# Side-chain replacements in a nanobody designed against a DUF2170 protein

The target is a DUF2170 domain-containing protein from Gammaproteobacteria.

Target sequence: MNTQDLAIRFSELNGYQGYDFDCQLIPGDTDVLQIVVSDFEELPVYISTTETQILCISYLWSEDEVEQAKRAEMMELMLEINIPMPLSAFSKIGDKYVIFGALMADSSFEDIVHEVITLAENSVEAISAMTDFLK

Starting nanobody, numbered sequentially along the chain: QVQLQESGGGLVQPGGSLRLSCAASGFTFSSYRMRWYRQAPGEEREFVAFILADSGITNYADSVKGRFTISRDNGKNTLYLQMNSLKPEDTAVYFCVAVDGFANKSWGQGTQVTVSS

This is the structural model for those sequences.
């Protein structure tokens, strides 16, 4: 299921578990689907697809926002949180710290929706948990 | 295009109060994380306050905790900073900052706050 198919499927949802979804395709070298989950509008989820996986990403902060004296402690904590945090993991893309989840390319739409909601919830908690490491 | 315009700065006596406003346009305000930064003469910009509106999460620099309150009104596309118990060391240019969904920052031009007797 590609990003265009997902956009159609998300637009056909009439609420899901108390959430609404706003979707926008972002054209580029690889198409990206932006999904805004209600109650988490400030932390959109970005979906990209390959032949092997569906990758869901939320962007948290940039390297220039990190208190450098605390950077090592922050990264250690991120690694420790990756195990108990459900369905998501911290990572970096260039100078951006992210939280992401990866699904098989043939995952059901219901599983993809659940991943998107979980990622949005986890991104809010990540911002809250890591605020003391940021400047 | 992101446009941020701060206002409400001025001269105030120590112990006084000011309320800063930041009018935002050119983007979906409710989808952006918002912050205040400040810069005193000859110093680097420093973080003041952060708000994640729909979840109610706020954070403050230690130097302003208990004295400053960040808030936003998404219906008016406006960010606020209520500054109470002002001290001379709060003298700075205050900047409104918007953070997009890719964690990129956009800065306002700033408003001057001067705390002096």
């Amino acid at each position: 299921m590609n990003t265009q198919d997902l956009a159609i499927r998300f637009s056909e949802l009439n609420g899901y578990q108390g959430y609404d979804f706003d979707c926008q395709l972002i054209p580029g070298d690889t198409d990206v689907l932006q999904i805004v989950v209600s109650d988490f509008e400030e932390l959109p989820v970005y979906i990209s697809t390959t032949e092997t996986q569906i990758l869901c990403i939320s962007y948290l902060w940039s390297e220039d926002e990190v208190e450098q004296a605390k950077r090592a402690e922050m990264m250690e904590l991120m690694l420790e949180i990756n195990i108990p945090m459900p369905l998501s993991a911290f990572s970096k893309i260039g100078d951006k710290y992210v939280i992401f989840g990866a699904l098989m390319a043939d995952s059901s739409f219901e599983d993809i929706v659940h991943e998107v909601i979980t990622l949005a919830e986890n991104s809010v908690e990540a911002i809250s948990a890591m605020t003391d490491f940021l400047k | 295009q992101v446009q941020l315009q701060e206002s409400g700065g001025g001269l105030v006596q120590p112990g006084g109060s000011l309320r800063l406003s930041c009018a935002a346009s050119g983007f979906t305000f409710s989808s952006y994380r918002m912050r205040w930064y400040r810069q005193a003469p000859g110093e680097e910009r420093e973080f003041v306050a952060f708000i994640l509106a729909d979840s109610g999460i706020t954070n403050y620099a230690d130097s302003v905790k208990g004295r400053f309150t960040i808030s936003r009104d998404n219906g008016k596309n406006t960010l606020y900073l209520q500054m109470n118990s002002l001290k001379p060391e709060d003298t700075a240019v205050y900047f409104c900052v918007a953070v997009d969904g890719f964690a990129n920052k956009s800065w306002g031009q700033g408003t001057q706050v001067t705390v002096s007797s």

None of these binders has been made or assayed, and all structures and binding effects are computed predictions.

## Round 1: Gly101→Leu

Gly101→Leu, in the binder's CDR3, is expected to weaken the complex with the target. Neither the starting design nor the variant has a reliably modelled position on the target, so contacts cannot explain the loss. Leucine adds bulk and restricts a backbone that glycine leaves flexible, and either effect might matter. The starting design remains the current lead.

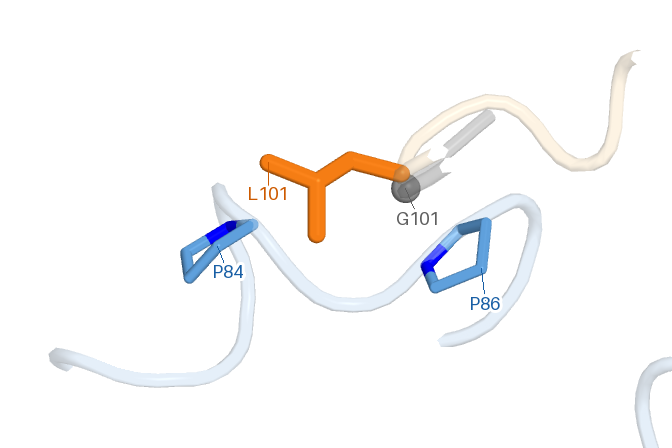
Gly101→Leu with target Pro84 and Pro86, the earlier binder overlaid on the new pose, showing the old side chain in gray, the new one in orange and target residues in blue. Dashes in these pictures mark polar contacts in a single prediction; only those that persist from model to model count as bonds in the text.

## Round 2: Gly101→Arg

The binder bearing Gly101→Arg is predicted to engage the target less tightly than the current lead does. The binding mode again stays unresolved. A long, positively charged side chain shares the fate of a hydrophobic one at this CDR3 position, which suggests that the cost lies in giving up glycine. The replacement is dropped.

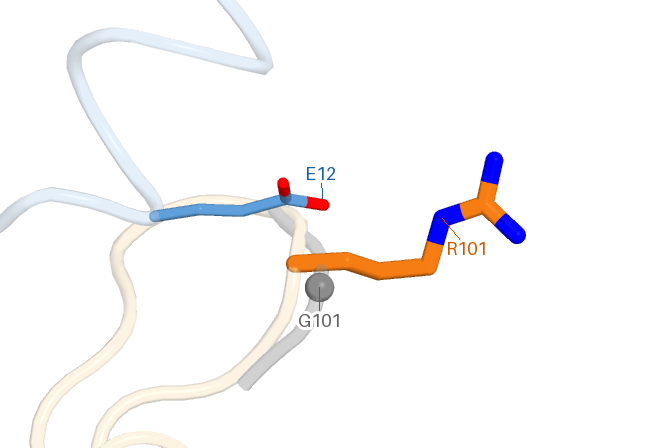
Gly101→Arg with target Glu12, the earlier binder overlaid on the new pose.

## Round 3: Arg33→Met

Following Arg33→Met in CDR1, the target is predicted to be bound less well than by the current lead. Methionine keeps a long, flexible side chain but lacks arginine's charge and hydrogen-bond donors. These could be useful against so acidic a target, although no dependable model of the complex supports that reading. Arg33 stays.

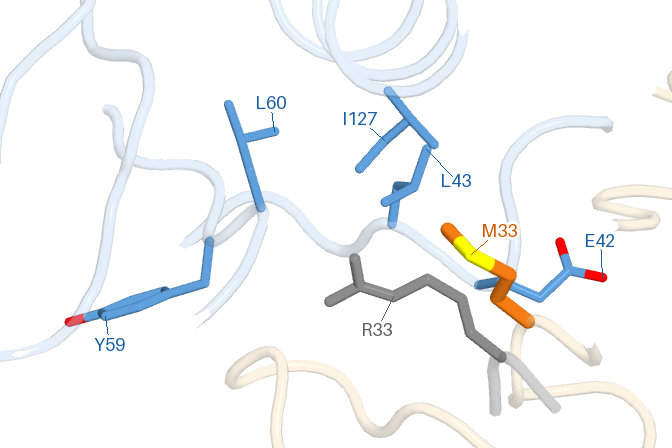
Arg33→Met with target Glu42, Leu43, Tyr59, Leu60 and Ile127.

## Round 4: Phe50→Tyr

For Phe50→Tyr in CDR2, the computed verdict is roughly neutral. Unlike the current lead, the variant settles into a defined orientation. Its Tyr50 rests against the target's helical residues Ile127 and Thr131 and forms a hydrogen bond with Thr131. An aromatic ring suits these side chains, but the clearer geometry brings no evident gain in predicted binding, and Phe50 is retained.

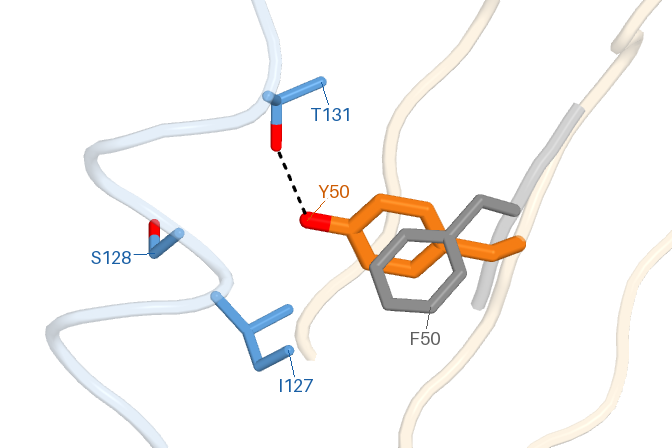
Phe50→Tyr with target Ile127, Ser128 and Thr131.

## Round 5: Arg35→Ser/Ala103→Gly

The binder with Arg35→Ser/Ala103→Gly is a weaker predicted hit than the current lead. The pair removes a positive charge from CDR1 and a methyl group from CDR3, making the loop more flexible. With two simultaneous changes and no trustworthy contacts before or after, the loss cannot be assigned to either. Neither is carried forward.

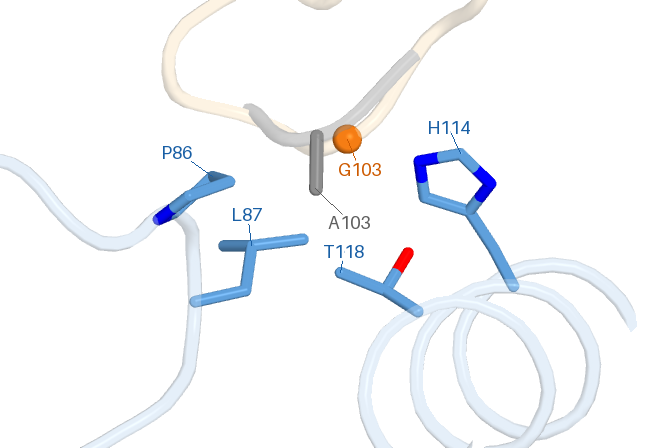
Ala103→Gly with target Pro86, Leu87, His114 and Thr118, the earlier binder overlaid on the new pose.

## Round 6: Lys105→Leu

Benchmarked against the current lead, the Lys105→Leu variant ranks about equally for predicted binding. This complex is modelled with confidence, and Leu105 in CDR3 lies against Glu65 on a target helix. Leucine can contact the aliphatic part of a glutamate but cannot pair with its charge. The current lead has no reliable contacts for comparison, and it keeps Lys105.

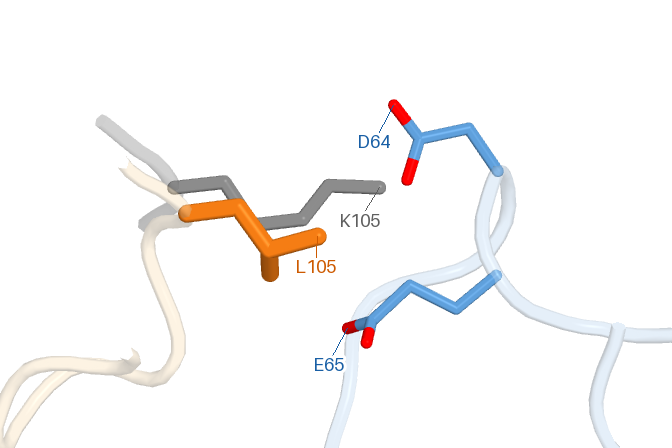
Lys105→Leu with target Asp64 and Glu65.

## Round 7: Phe102→Glu/Asn104→Tyr

Phe102→Glu/Asn104→Tyr is expected to weaken the complex. In CDR3, one replacement trades an aromatic ring for a negative charge, while the other puts a ring in place of a small amide. The added acid may be unwelcome on an acidic target, but the placement of both binders is uncertain and the two effects are not separated. The pair is discarded.

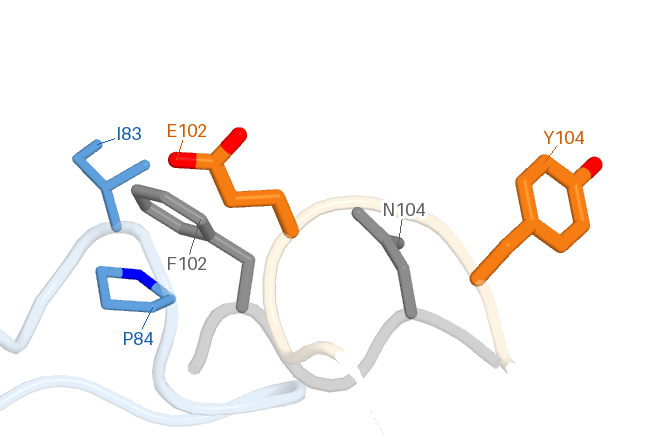
Phe102→Glu/Asn104→Tyr with target Ile83 and Pro84, the earlier binder overlaid on the new pose.

## Round 8: Arg33→Trp/Ala103→Leu

The binder bearing Arg33→Trp/Ala103→Leu is predicted to hold the target less tightly than the current lead does. Both replacements add hydrophobic bulk, in CDR1 and CDR3 respectively, and no clear binding mode emerges. The loss is consistent with the cost of removing Arg33 in round 3, although Leu103 may also contribute. Both original residues stay.

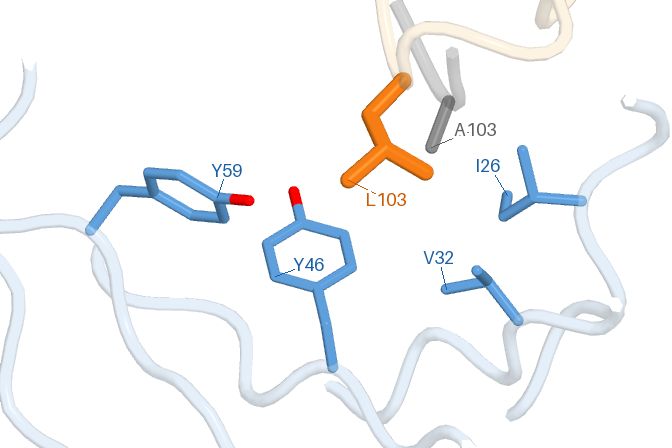
Ala103→Leu with target Ile26, Val32, Tyr46 and Tyr59, the earlier binder overlaid on the new pose.

## Round 9: Asp54→Phe

Following Asp54→Phe in CDR2, the target is expected to be bound less well than by the current lead. The model offers no firm contacts to account for this. Removing a negative charge is evidently insufficient when a large, nonpolar ring takes its place. The replacement is not adopted.

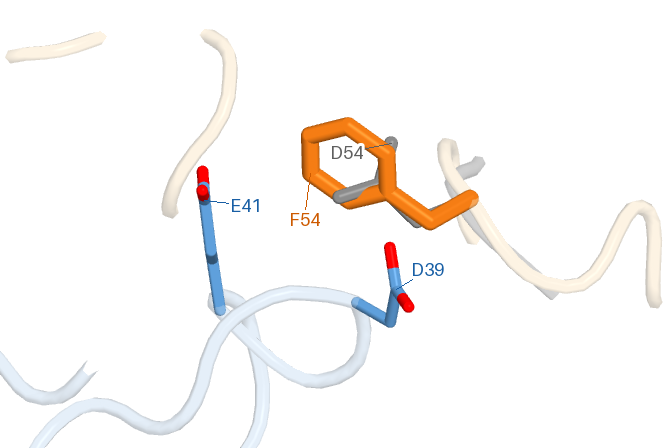
Asp54→Phe with target Asp39 and Glu41.

## Round 10: Gly101→Ser

For Gly101→Ser, the computed verdict is a loss, and the binder's orientation remains in doubt. Even a small polar side chain fares worse than glycine at this CDR3 position. Together with the leucine and arginine results, this suggests a need for minimal size or for a backbone conformation that glycine adopts most easily. The starting design is still the current lead.

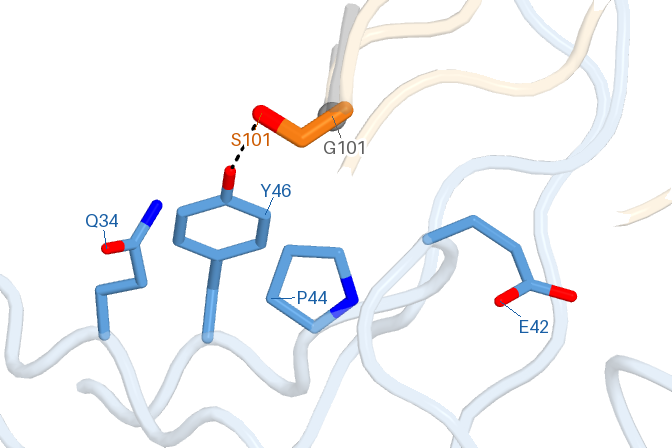
Gly101→Ser with target Gln34, Glu42, Pro44 and Tyr46.

## Round 11: Ser55→Arg

The binder with Ser55→Arg is a far stronger predicted hit than the current lead. Where the serine form has no settled position, the variant docks in a well-defined way, with Arg55 in CDR2 lying against target Val124 and forming a salt bridge with target Glu125.

Arginine suits these neighbours because its aliphatic stem can cover the valine while its charged tip reaches the glutamate. That combination plausibly helps to anchor CDR2. The variant becomes the current lead.

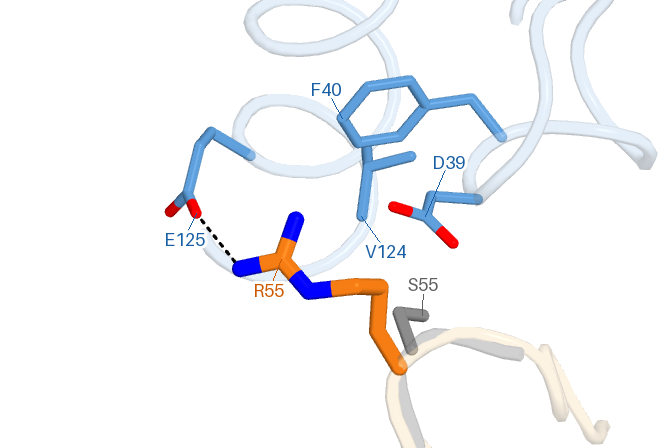
Ser55→Arg with target Asp39, Phe40, Val124 and Glu125.

## Round 12: Ala103→Gln

Benchmarked against the current lead, the Ala103→Gln variant ranks far lower for predicted binding. Ala103 in CDR3 sits against target Trp61, and its backbone forms a hydrogen bond with target Lys96. Gln103 spreads across the target's strand residues Tyr59, Leu60, Trp61 and Lys96 but lacks that bond. The binder's Arg33 also loses its contact with target Leu43.

The longer side chain may shift the binder enough to trade existing interactions for less useful ones. Ala103 is retained.

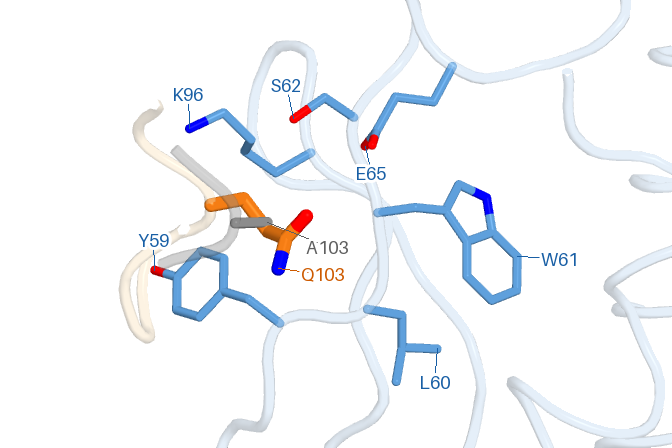
Ala103→Gln with target Tyr59, Leu60, Trp61, Ser62, Glu65 and Lys96.

## Round 13: Ser30→Arg/Asp54→Ser

Ser30→Arg/Asp54→Ser is expected to strengthen the complex. Both positions face the acidic target loop running from Asp39 to Glu42. In CDR1, Ser30 only grazes Glu41 and Glu42, whereas Arg30 lies against Glu41 and forms a salt bridge with it. In CDR2, Asp54 holds a negative charge close to Glu42. Ser54 removes that repulsion, forms hydrogen bonds with Glu42 through both side chain and backbone, and bonds to the backbone of Asp39.

Serine is small and polar, which may explain why it fits a site where phenylalanine fares poorly. Either replacement could account for the gain, and both enter the current lead.

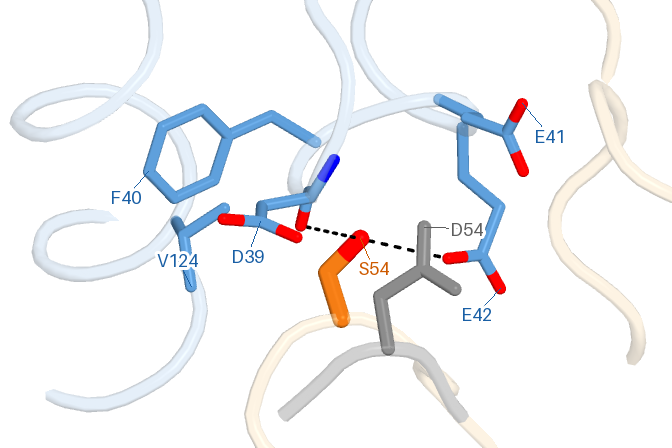
Asp54→Ser with target Asp39, Phe40, Glu41, Glu42 and Val124.

## Round 14: Ala103→Gln

The binder bearing Ala103→Gln, now combined with Arg30 and Ser54, is predicted to engage the target about as tightly as the current lead does. Ala103 contacts target Tyr59 and Trp61 and makes its backbone hydrogen bond to Lys96. Gln103 again covers Tyr59, Leu60, Trp61 and Lys96, but this time its backbone bonds to target Ser62.

Elsewhere, binder Arg35 gains contact with target Glu65. Binder Arg33 and Phe50 lose their contacts with Leu43 and Thr131, respectively, and framework Tyr37 loses its hydrogen bond to the backbone of target Lys135. The new interactions may offset these losses, although the contacts do not fully explain the contrast with round 12. Glutamine offers no advantage in either background, so Ala103 stays.

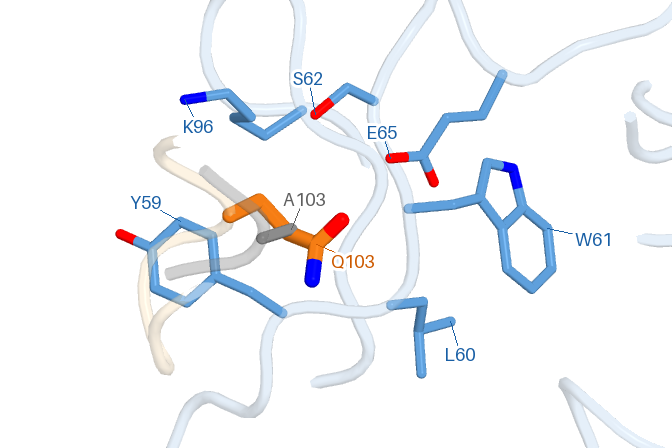
Ala103→Gln with target Tyr59, Leu60, Trp61, Ser62, Glu65 and Lys96.

## Round 15: Ser54→Asp/Lys105→Asn

Following Ser54→Asp/Lys105→Asn, the target is predicted to be bound less well than by the current lead. Asp54 touches target Asp39 and bonds to the backbone of Glu41, but it gives up serine's hydrogen bonds and places its charge near Glu41 and Glu42. In CDR3, Lys105 forms salt bridges with target Asp64 and Glu65, while the shorter, neutral Asn105 hardly reaches Glu65. Binder Tyr37 gains some packing against target Lys135.

Both replacements worsen the charge match, but their shares of the loss are unknown. The neutral Lys105→Leu result in the starting design cautions against assuming that the lysine is essential. Neither change is kept.

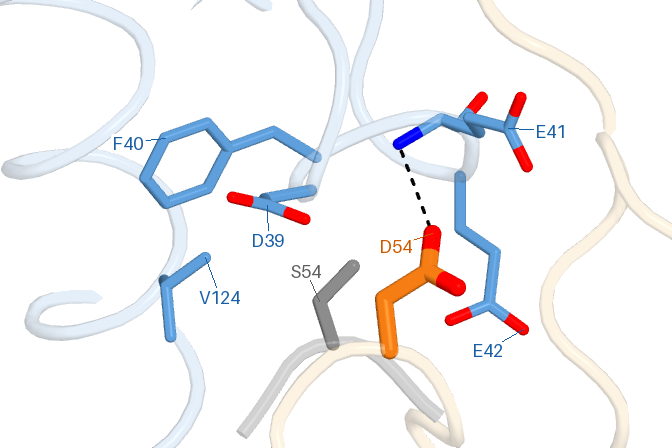
Ser54→Asp with target Asp39, Phe40, Glu41, Glu42 and Val124.

## Round 16: Gly101→Asp

For Gly101→Asp, the computed verdict is a large loss. Gly101 forms a backbone hydrogen bond with target Tyr46. Asp101 instead bonds to target Gln34 and Tyr46 and presses against Pro44 and Tyr46, while binder Asn59 gains a hydrogen bond to target Thr131. However, the neighbouring binder residue Phe102 loses contact with target Ile26.

Leucine, arginine, serine and aspartate all lower predicted binding here, so charge alone is an unlikely explanation. Adding a side chain probably disturbs the way CDR3 lies on the target's strands. The current lead keeps Gly101.

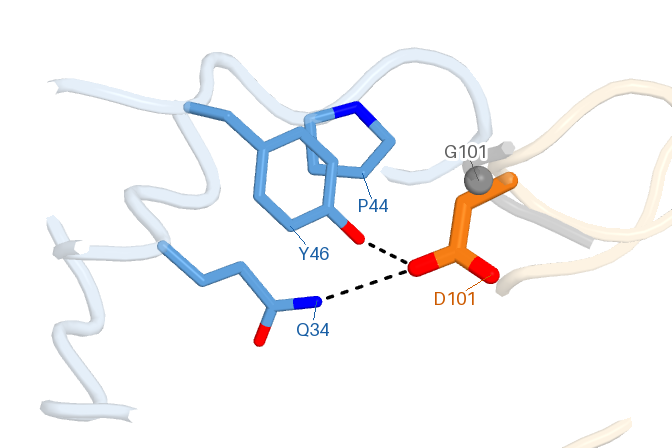
Gly101→Asp with target Gln34, Pro44 and Tyr46.

## Round 17: Phe50→Val/Leu52→Phe

The binder with Phe50→Val/Leu52→Phe is a far weaker predicted hit than the current lead. Phe50 covers target Ile127 and Thr131, whereas the shorter Val50 makes no lasting contact. Leu52 nestles among target Glu42, Leu43, Val124 and Ile127, and Phe52 keeps these contacts except for Ile127. Further along CDR2, Ser54 loses its bond to the Asp39 backbone and Arg55 loses its salt bridge with Glu125.

Moving the ring from position 50 to position 52 appears to uncover Ile127 and unsettle the loop, though neither replacement is tested alone. Both are rejected.

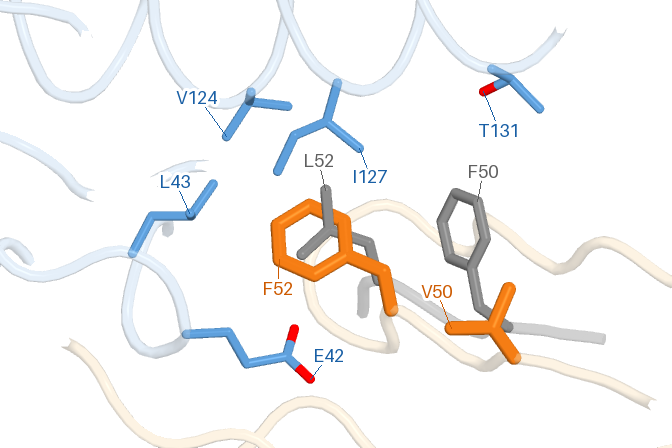
Phe50→Val/Leu52→Phe with target Glu42, Leu43, Val124, Ile127 and Thr131.

## Round 18: Ser31→Lys

Benchmarked against the current lead, the Ser31→Lys variant ranks higher for predicted binding. Ser31 in CDR1 makes only marginal contact with target Glu41 and Glu42. Lys31 reaches the target's strands, forming a salt bridge with Asp22 and lying against Val36. As with Arg55, a long basic side chain seems to pay off by combining nonpolar contact with a charge pair. The replacement is carried forward.

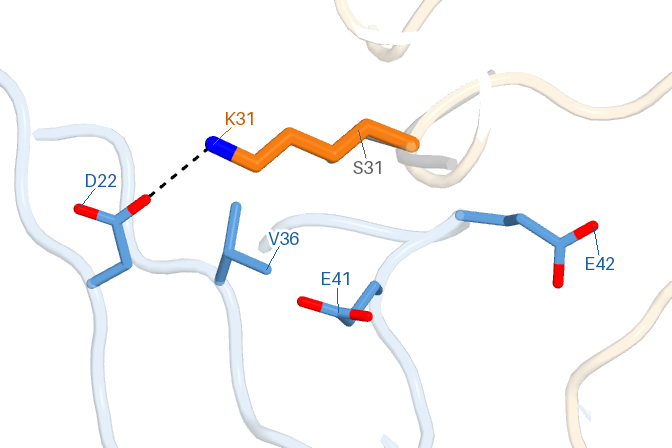
Ser31→Lys with target Asp22, Val36, Glu41 and Glu42.

## The best design and what the target favors

The best design carries Ser30→Arg/Ser31→Lys/Asp54→Ser/Ser55→Arg. Its interface is confidently modelled, and its predicted binding is far better than that of the starting design.

Final nanobody sequence: QVQLQESGGGLVQPGGSLRLSCAASGFTFRKYRMRWYRQAPGEEREFVAFILASRGITNYADSVKGRFTISRDNGKNTLYLQMNSLKPEDTAVYFCVAVDGFANKSWGQGTQVTVSS

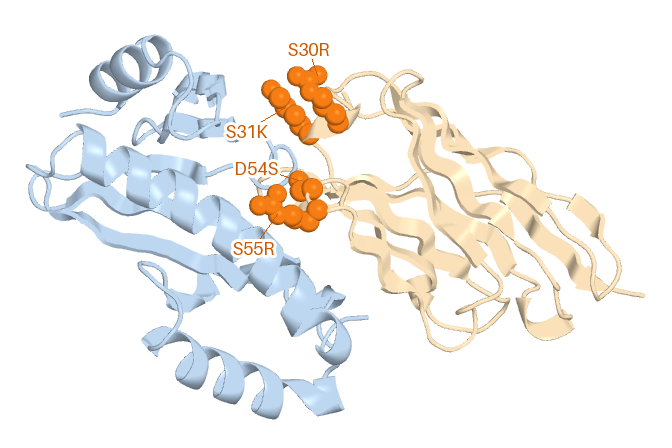
The whole final complex, with the target in pale blue, the binder in pale orange and side chains that differ from the start as orange spheres.

The predictions favor long basic side chains facing the target's acidic residues. Binder Arg30 pairs with target Glu41, Lys31 with Asp22, Arg35 with Glu65, framework Arg72 with Glu42, and Lys105 with Asp64 and Glu65. Arg55 gives a large predicted gain on its own, although in the final model it retains only its packing on Val124, without the Glu125 salt bridge. Arg33 also appears worth keeping, as it contacts target Glu42 and Leu43 and bonds to the backbone of Tyr59 and Leu60.

Nonpolar contacts complete the interface. The models favor an aromatic residue at binder position 50 against target Ile127, with Leu52 beside Leu43 and Val124, while Phe102 covers Ile26, Tyr46 and Tyr59. Small residues are preferred at close approaches: serine at 54 to bond with the acidic loop, glycine at 101 beside Tyr46, and alanine at 103 against Trp61.

The predictions argue against an acid or a bulky ring at position 54, against replacing Gly101, and against shrinking position 50 while enlarging 52. They also give no reason to enlarge position 103, where extra contacts come at the expense of existing ones.